Substitutions in a minibinder modelled against FliJ

The target was FliJ from Spirochaetota, a helical protein of the flagellar export apparatus, and the sequence used may represent only one domain. The site lay along a helix near its N-terminus, where nonpolar side chains are interspersed with charged and polar ones. All structures and outcomes described here were computed, and none was tested experimentally.

Target sequence: MRNFSYRYEKILHLKSFIRKQRELEFSEIALIIEKMRGKILEYKEFLENPPQISDSSLDLEYRRYFDAIAAEIKFLENEIEKLTPEYNRRKEKYIAAKKEERILEKLKEKRYKSYITDYFKEESKILDEISTRKFYES

Starting binder, 89 residues: MTERQAEALRAAVASNPDPRPFVIFLISRFLRAALKEGDEAGGLSDEGLDLLEELRDLQRRARAGEPPSEAVERFLEVMERYIEAARAS

Modelled complex:
């Protein structure tokens, strides 16, 4: 039985390594942004559902606290905006690397299908030759 | 890489007030350069890719808490083996 081999196996392995590298780089910044958005959501929910203030002597302290939370939301929104160009750059690099890997994977699949087809054609020829030879033995 | 270059790198890590991000950066820079060279050459040997995988694992361990001084020693070892493997091919 002839073994399957793929001419571009080494470059496919390299492209797979590169795709994974770009994936890790993109996931890193995506997680950072996701955590910031999670904090913003928590802070916005707190501001929309503030605890009831039953002691008027604490009014100023609560106002300062709410102002600090609102300022933190704006700070986080600004930090996300600063990270957005790098996020997009890493996303595009990951998509490009995935496309390059996919092209070689599809070619490998096509070559493997041709190999399997040829293998079974050759097996059928051998079986037909064996059957013809047996017929002449009598 | 020369012994002098290796010692300079060790000294830079040892004197850095925040050495963990610095070691992670060094590994990332080497990986980027090696992958660019491999892409231009149409691939890397299986040995070359295995060594780059060791560097990726080292970077993960460095982020997870492996001491930067140990990480830089392992980085230098793997980098030397990679450069030697690349010359042989």
């Amino acid at each position: 039985m002839r073994n399957f081999s793929y001419r571009y196996e080494k470059i496919l392995h390299l492209k797979s390594f590169i795709r994974k590298q770009r994936e890790l780089e993109f996931s890193e910044i995506a997680l950072i942004i996701e955590k910031m958005r999670g904090k913003i959501l928590e802070y916005k929910e707190f501001l929309e559902n503030p605890p009831q203030i039953s002691d008027s002597s604490l009014d100023l302290e609560y106002r300062r606290y709410f102002d600090a939370i609102a300022a933190e939301i704006k700070f986080l929104e600004n930090e996300i905006e600063k990270l957005t160009p790098e996020y997009n750059r890493r996303k595009e690099k990951y998509i490009a690397a995935k496309k390059e890997e996919r092209i070689l994977e599809k070619l490998k699949e096509k070559r493997y299908k041709s190999y399997i087809t040829d293998y079974f054609k050759e097996e059928s020829k051998i079986l037909d030759e064996i059957s013809t030879r047996k017929f002449y033995e009598s | 890489m020369t012994e002098r270059q290796a010692e300079a790198l060790r000294a830079a890590v040892a004197s850095n007030p925040d050495p963990r991000p610095f070691v992670i950066f060094l590994i990332s820079r080497f990986l980027r350069a090696a992958l660019k060279e491999g892409d231009e050459a149409g691939g890397l040997s299986d040995e070359g890719l295995d060594l780059l995988e060791e560097l990726r694992d080292l970077q993960r361990r460095a982020r997870a808490g492996e001491p930067p001084s140990e990480a830089v020693e392992r980085f230098l070892e793997v980098m030397e083996r990679y450069i030697e493997a690349a010359r042989a091919s």

The binder initially faced the target with its second and third helices and the loop between them. Substitutions always refer to the binder, and target residues are identified as such. Each mutant was made from, and compared with, the best design up to that point, called the working design.

L35->I, in helix 2, improved the modelled interface. Both side chains lay against target F17 and I18, so the contacts did not explain the gain, although the branching of isoleucine may have suited this nonpolar surface. The mutant became the working design.

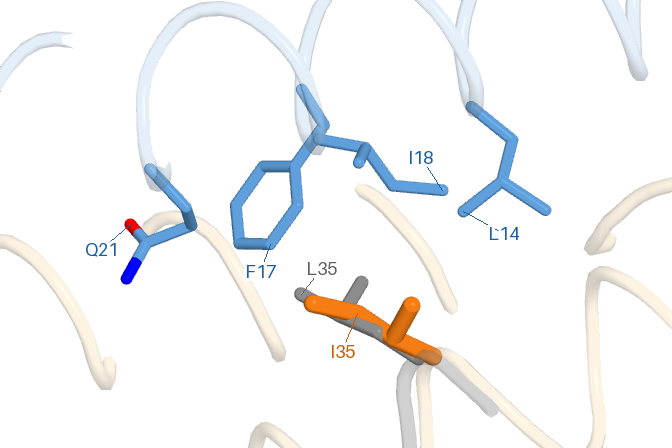
L35->I beside target L14, F17, I18 and Q21, with the old side chain gray, the new one orange and target residues blue. Throughout, dashed lines are the polar contacts of just the one model drawn; the text goes by what most predictions agree on, which may be fewer bonds.

D39->L/R56->Q/R63->L greatly improved predicted binding. In helix 2, position 39 exchanged a salt bridge with target K15 for nonpolar contact with target L14 and I18. In helix 3, Q56 kept the arginine's hydrogen bonds to the target F17 backbone and Q21, while L63 reached target L24 and E28, where R63 had made no steady contact. Binder Q59 also gained a hydrogen bond to target Q21, and binder R60 met target L24. Wider nonpolar coverage plausibly helped, but the individual contributions were not separated. All three substitutions were carried forward.

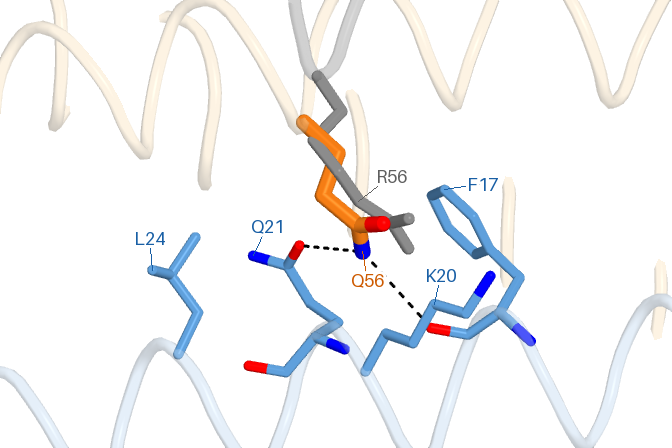
R56->Q with target F17, K20, Q21 and L24.

R60->E was strongly disfavored by the calculation. The helix 3 arginine had rested on target L24, and with glutamate the binder could not be placed reliably. A shorter, acidic side chain may have covered the leucine poorly or been repelled by nearby target glutamates.

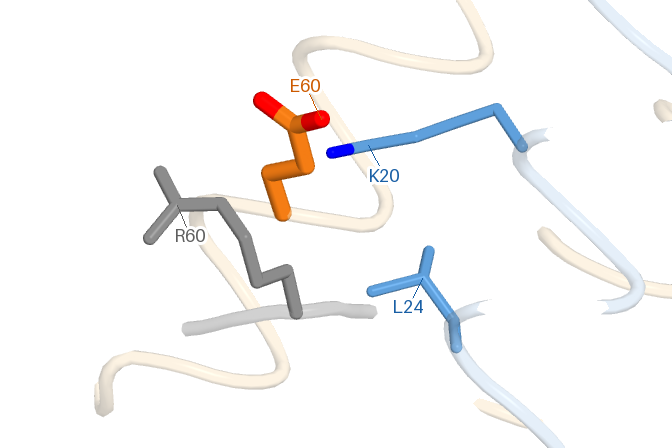
R60->E with target K20 and L24.

G43->S/L44->G/E53->Q ranked far lower. In the loop, G43 had grazed target K10, I11 and L14, and L44 had covered target L14; E53 in helix 3 had adjoined target F17. No dependable binding mode emerged. Removing the leucine side chain was one possible cause, and restricting the loop at position 43 was another.

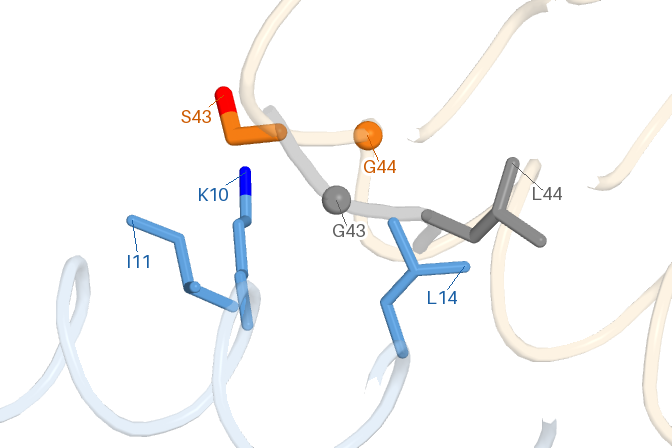
G43->S/L44->G with target K10, I11 and L14.

With L31->A/E53->D/L63->H, the modelled interface deteriorated sharply. Binder L31, in helix 2, and E53 had both contacted target F17, and both were shortened, while a more polar ring replaced the leucine beside target L24 and E28. The mutant's position was uncertain, perhaps because nonpolar contact was weakened in several places at once.

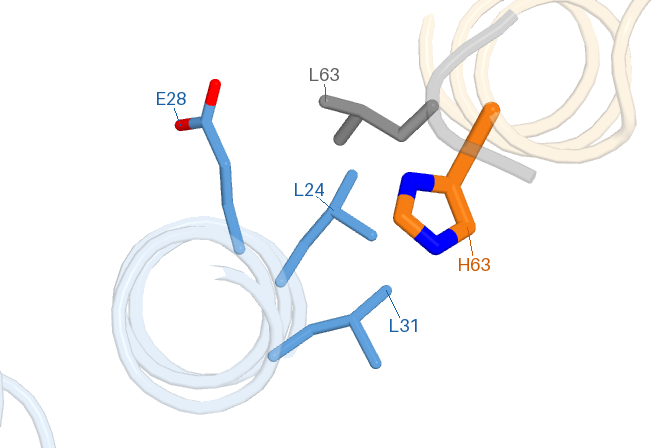
L63->H, overlaid on the earlier pose, with target L24, E28 and L31.

Predicted binding was greatly reduced by I35->N/G43->S/L63->A. These put a polar amide where isoleucine had met target F17 and I18, altered the loop glycine and truncated the leucine at target L24. The calculation found no trustworthy arrangement, and no single substitution could be blamed.

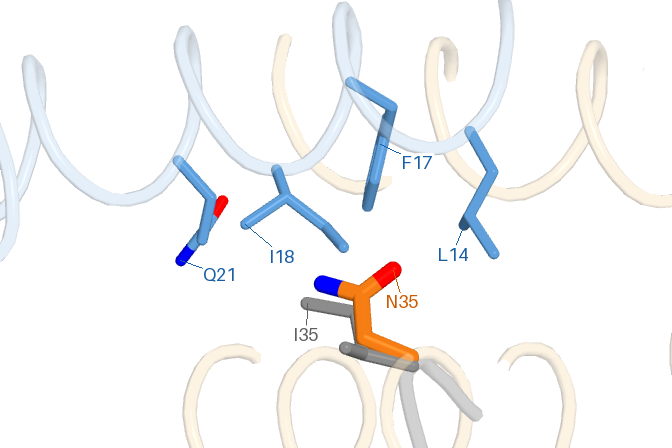
I35->N, overlaid on the earlier pose, with target L14, F17, I18 and Q21.

L31->M/L52->F ranked much lower. Both leucines, from helices 2 and 3 respectively, had touched target F17, and the mutant lacked a well-defined placement. Since the replacements were also hydrophobic, the result suggested that shape mattered around this ring.

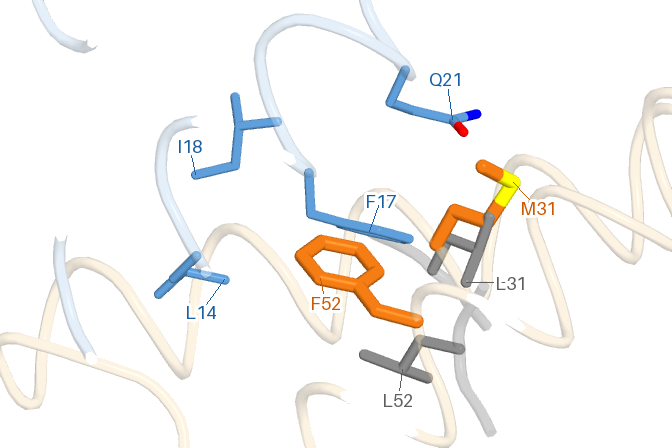
L31->M/L52->F, overlaid on the earlier pose, with target L14, F17, I18 and Q21.

I35->A/G48->E/D50->A left predicted binding essentially unchanged. A35 retained contact with target I18 but lost target F17, and binder R32 came near the like-charged target R22. Positions 48 and 50 in helix 3 had no steady target contact before or after. A small residue at 35 was thus tolerated in this combination, but the working design was kept.

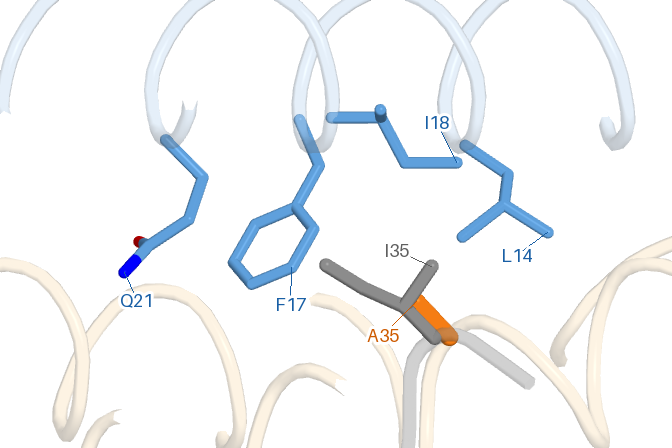
I35->A with target L14, F17, I18 and Q21.

The calculation strongly disfavored G42->I/E53->I/L63->Y. Loop residue G42 had only brushed target I11, whereas E53 had lain against target F17 and L63 against target L24 and E28. The complex could not be modelled with confidence. Branched or bulky replacements may have strained the loop or crowded the interface.

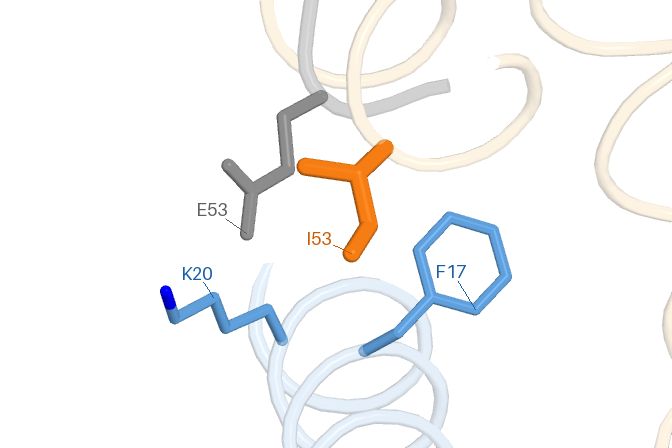
E53->I with target F17 and K20.

P17->S/A34->M/G38->Y caused a large deterioration of the modelled interface. Binder P17, in a loop, and A34, in helix 2, had made no steady target contact, while G38 in the same helix had skimmed target L14. No reliable pose remained. The tyrosine may have lacked room, although effects on the binder's own fold were also possible.

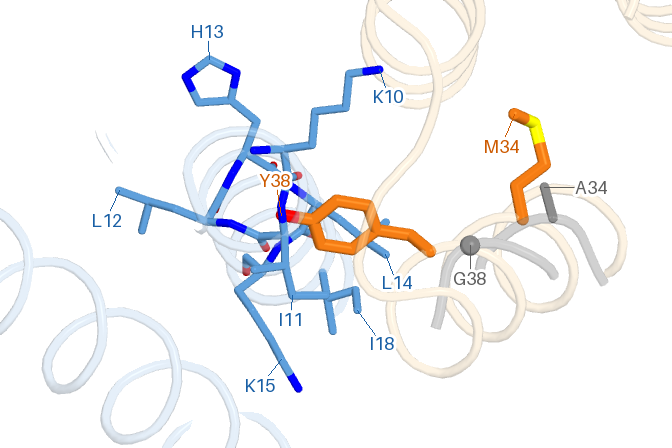
G38->Y/A34->M, overlaid on the earlier pose, with target residues including I11, L14, K15 and I18.

G43->D alone greatly reduced predicted binding. The glycine had made only light contact with target K10, I11 and L14, yet the aspartate mutant had no convincing placement. This position probably had little room for a side chain, or needed a backbone conformation that glycine adopts most easily.

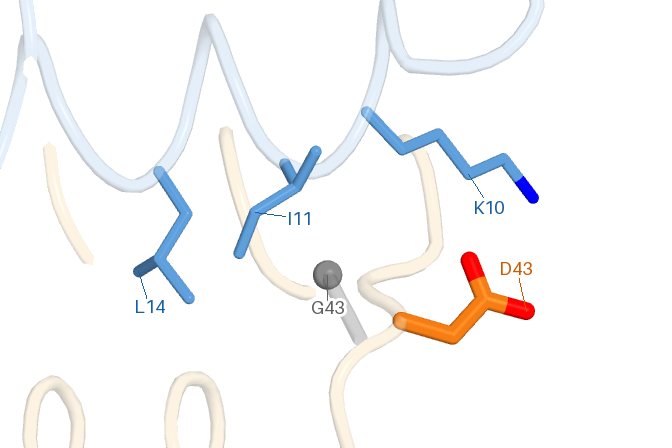
G43->D, overlaid on the earlier pose, with target K10, I11 and L14.

L31->I/L39->A/Q59->Y ranked lower. I31 kept target F17 and added target Q21, but A39 lost target I18 and scarcely reached target L14. Y59, in helix 3, lay along target L24 and E25 without the glutamine's hydrogen bond to target Q21. Binder L49 and E53 also lost contact with target F17, and Q56 with target K20. The losses apparently outweighed the additions.

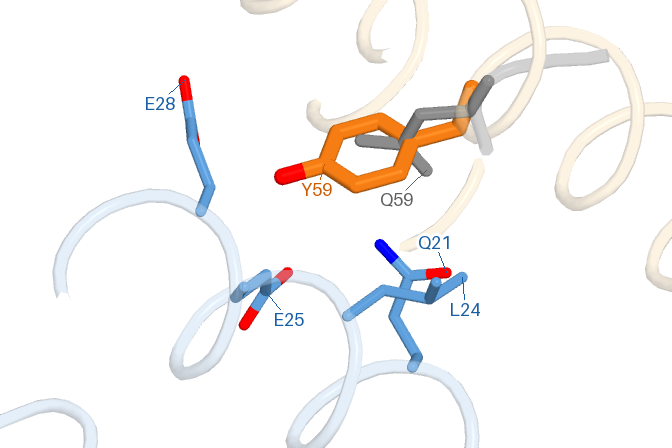
Q59->Y with target Q21, L24, E25 and E28.

L44->R/Q56->L was heavily disfavored. It introduced a charge where leucine had covered target L14, and removed the amide that had hydrogen bonded to the target F17 backbone and Q21. Either mismatch could have accounted for the absence of a credible binding mode.

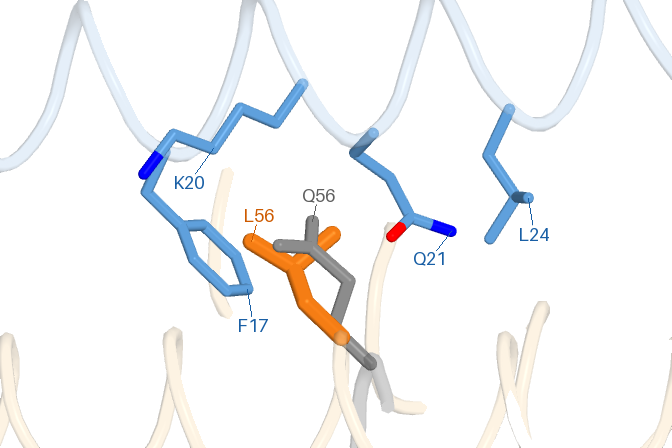
Q56->L, overlaid on the earlier pose, with target F17, K20, Q21 and L24.

After D46->A, predicted binding was about the same. The helix 3 aspartate had been in marginal contact with target H13, and alanine made no steady contact, suggesting that this position contributed little. The substitution was not retained.

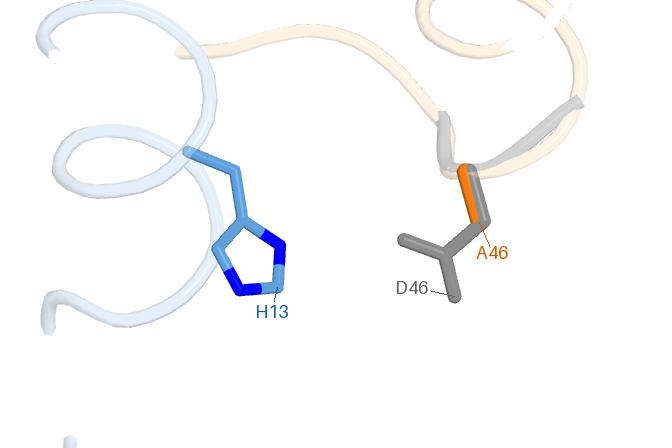
D46->A with target H13.

The modelled interface deteriorated markedly with F25->Y/R60->K/L63->S. Binder position 25, in helix 2, had no steady target contact in either form, but K60 only grazed target L24 and S63 lost target L24 and E28. The binder shifted, separating L44 from target L14 and Q56 from the target F17 backbone and K20. Weaker coverage of target L24 may therefore have unsettled the rest of the interface.

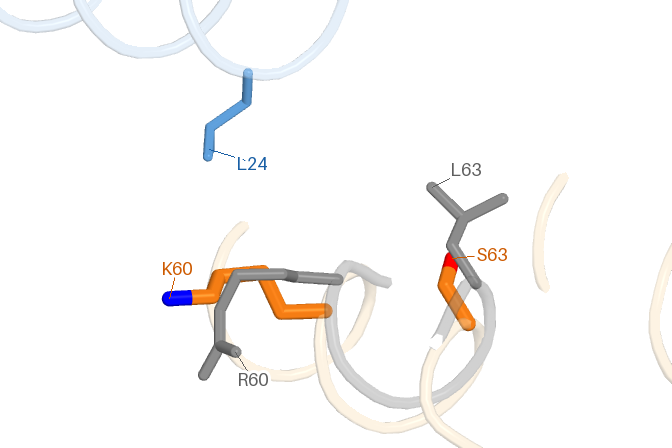
L63->S/R60->K with target L24, the old binder overlaid on the new pose.

D46->Q/Q56->W/Q59->F ranked far lower. Position 46, near target H13, had already tolerated alanine, so the aromatic replacements were the likelier cause. They removed the glutamines that had hydrogen bonded to target Q21 and added considerable bulk, and the binder's placement became unreliable.

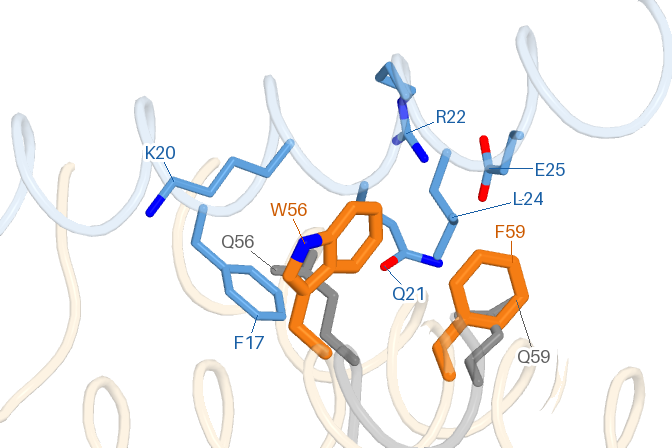
Q56->W/Q59->F, overlaid on the earlier pose, with target residues including F17, K20, Q21 and L24.

G43->W reduced predicted binding. Tryptophan lost the glycine's light contacts and made no steady ones of its own. Binder E53 gained a hydrogen bond to target H13, but I35 lost target I18 and L39 lost target L14. As with aspartate, a side chain here appeared to disturb the fit around the loop.

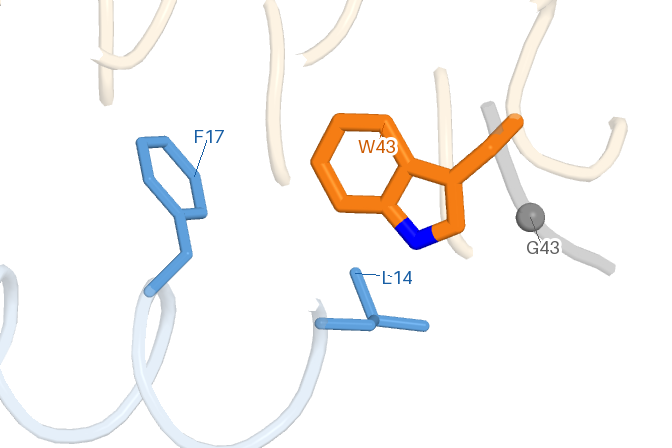
G43->W with target L14 and F17, the old binder overlaid on the new pose.

S28->K/L44->F improved the modelled interface. Binder S28, in helix 2, had made no steady target contact, whereas lysine formed a salt bridge with target E28, despite lying near the positive target R90. F44 preserved the leucine's contact with target L14 and extended to target F17. Either the charge pair or the broader nonpolar surface could have supplied the gain, and both substitutions were kept.

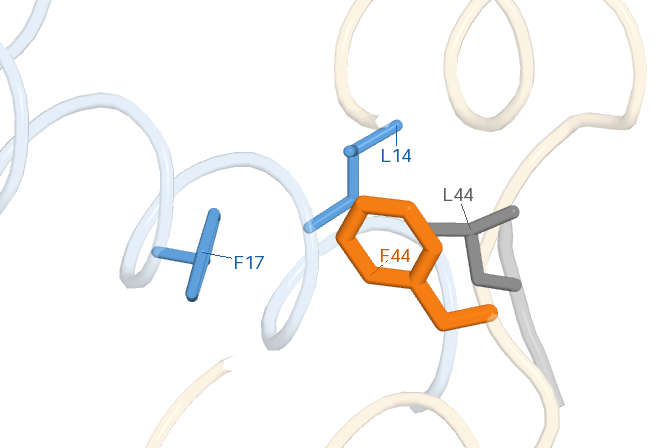
L44->F with target L14 and F17.

This mutant was the best design overall. It carried S28->K/L35->I/D39->L/L44->F/R56->Q/R63->L, ranked far higher than the starting binder and had a confidently predicted interface.

Final binder: MTERQAEALRAAVASNPDPRPFVIFLIKRFLRAAIKEGLEAGGFSDEGLDLLEELQDLQRRALAGEPPSEAVERFLEVMERYIEAARAS

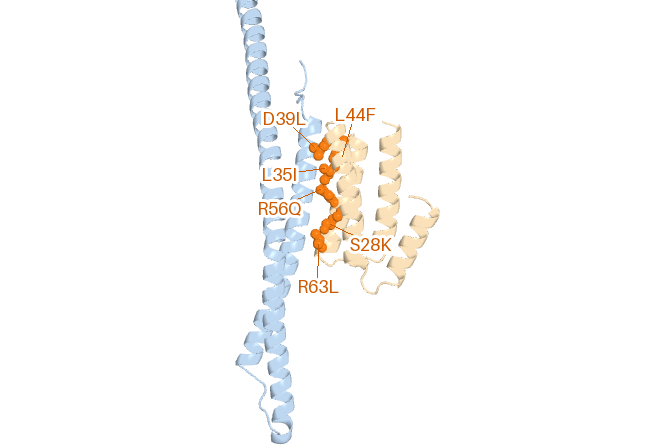
The final complex, with the target pale blue, the binder pale orange and side chains differing from the start as orange spheres.

Overall, the predictions favored nonpolar coverage of target L14, F17 and I18. Target F17 was the center, surrounded by binder L31, I35, F44, L49, L52, E53 and Q56, with L39 covering target L14 and I18. Beside this patch, the favored design used glutamines at 56 and 59 to hydrogen bond to target Q21, with Q56 also bonding to the target F17 backbone. Farther along, it placed R60 against target L24, and L63 and K28 against target E28. Binder D46 ended in a salt bridge with target K10, although it had earlier appeared dispensable.

The clearest changes to avoid, each disfavored on its own, were glutamate at binder position 60 and aspartate or tryptophan in place of G43. Evidence from combined substitutions also argued, less firmly, against reshaping L31, L52 or E53, shrinking L39, putting glycine or arginine at 44, replacing the glutamines with hydrophobic residues, or exchanging L63 for a small, polar or aromatic side chain.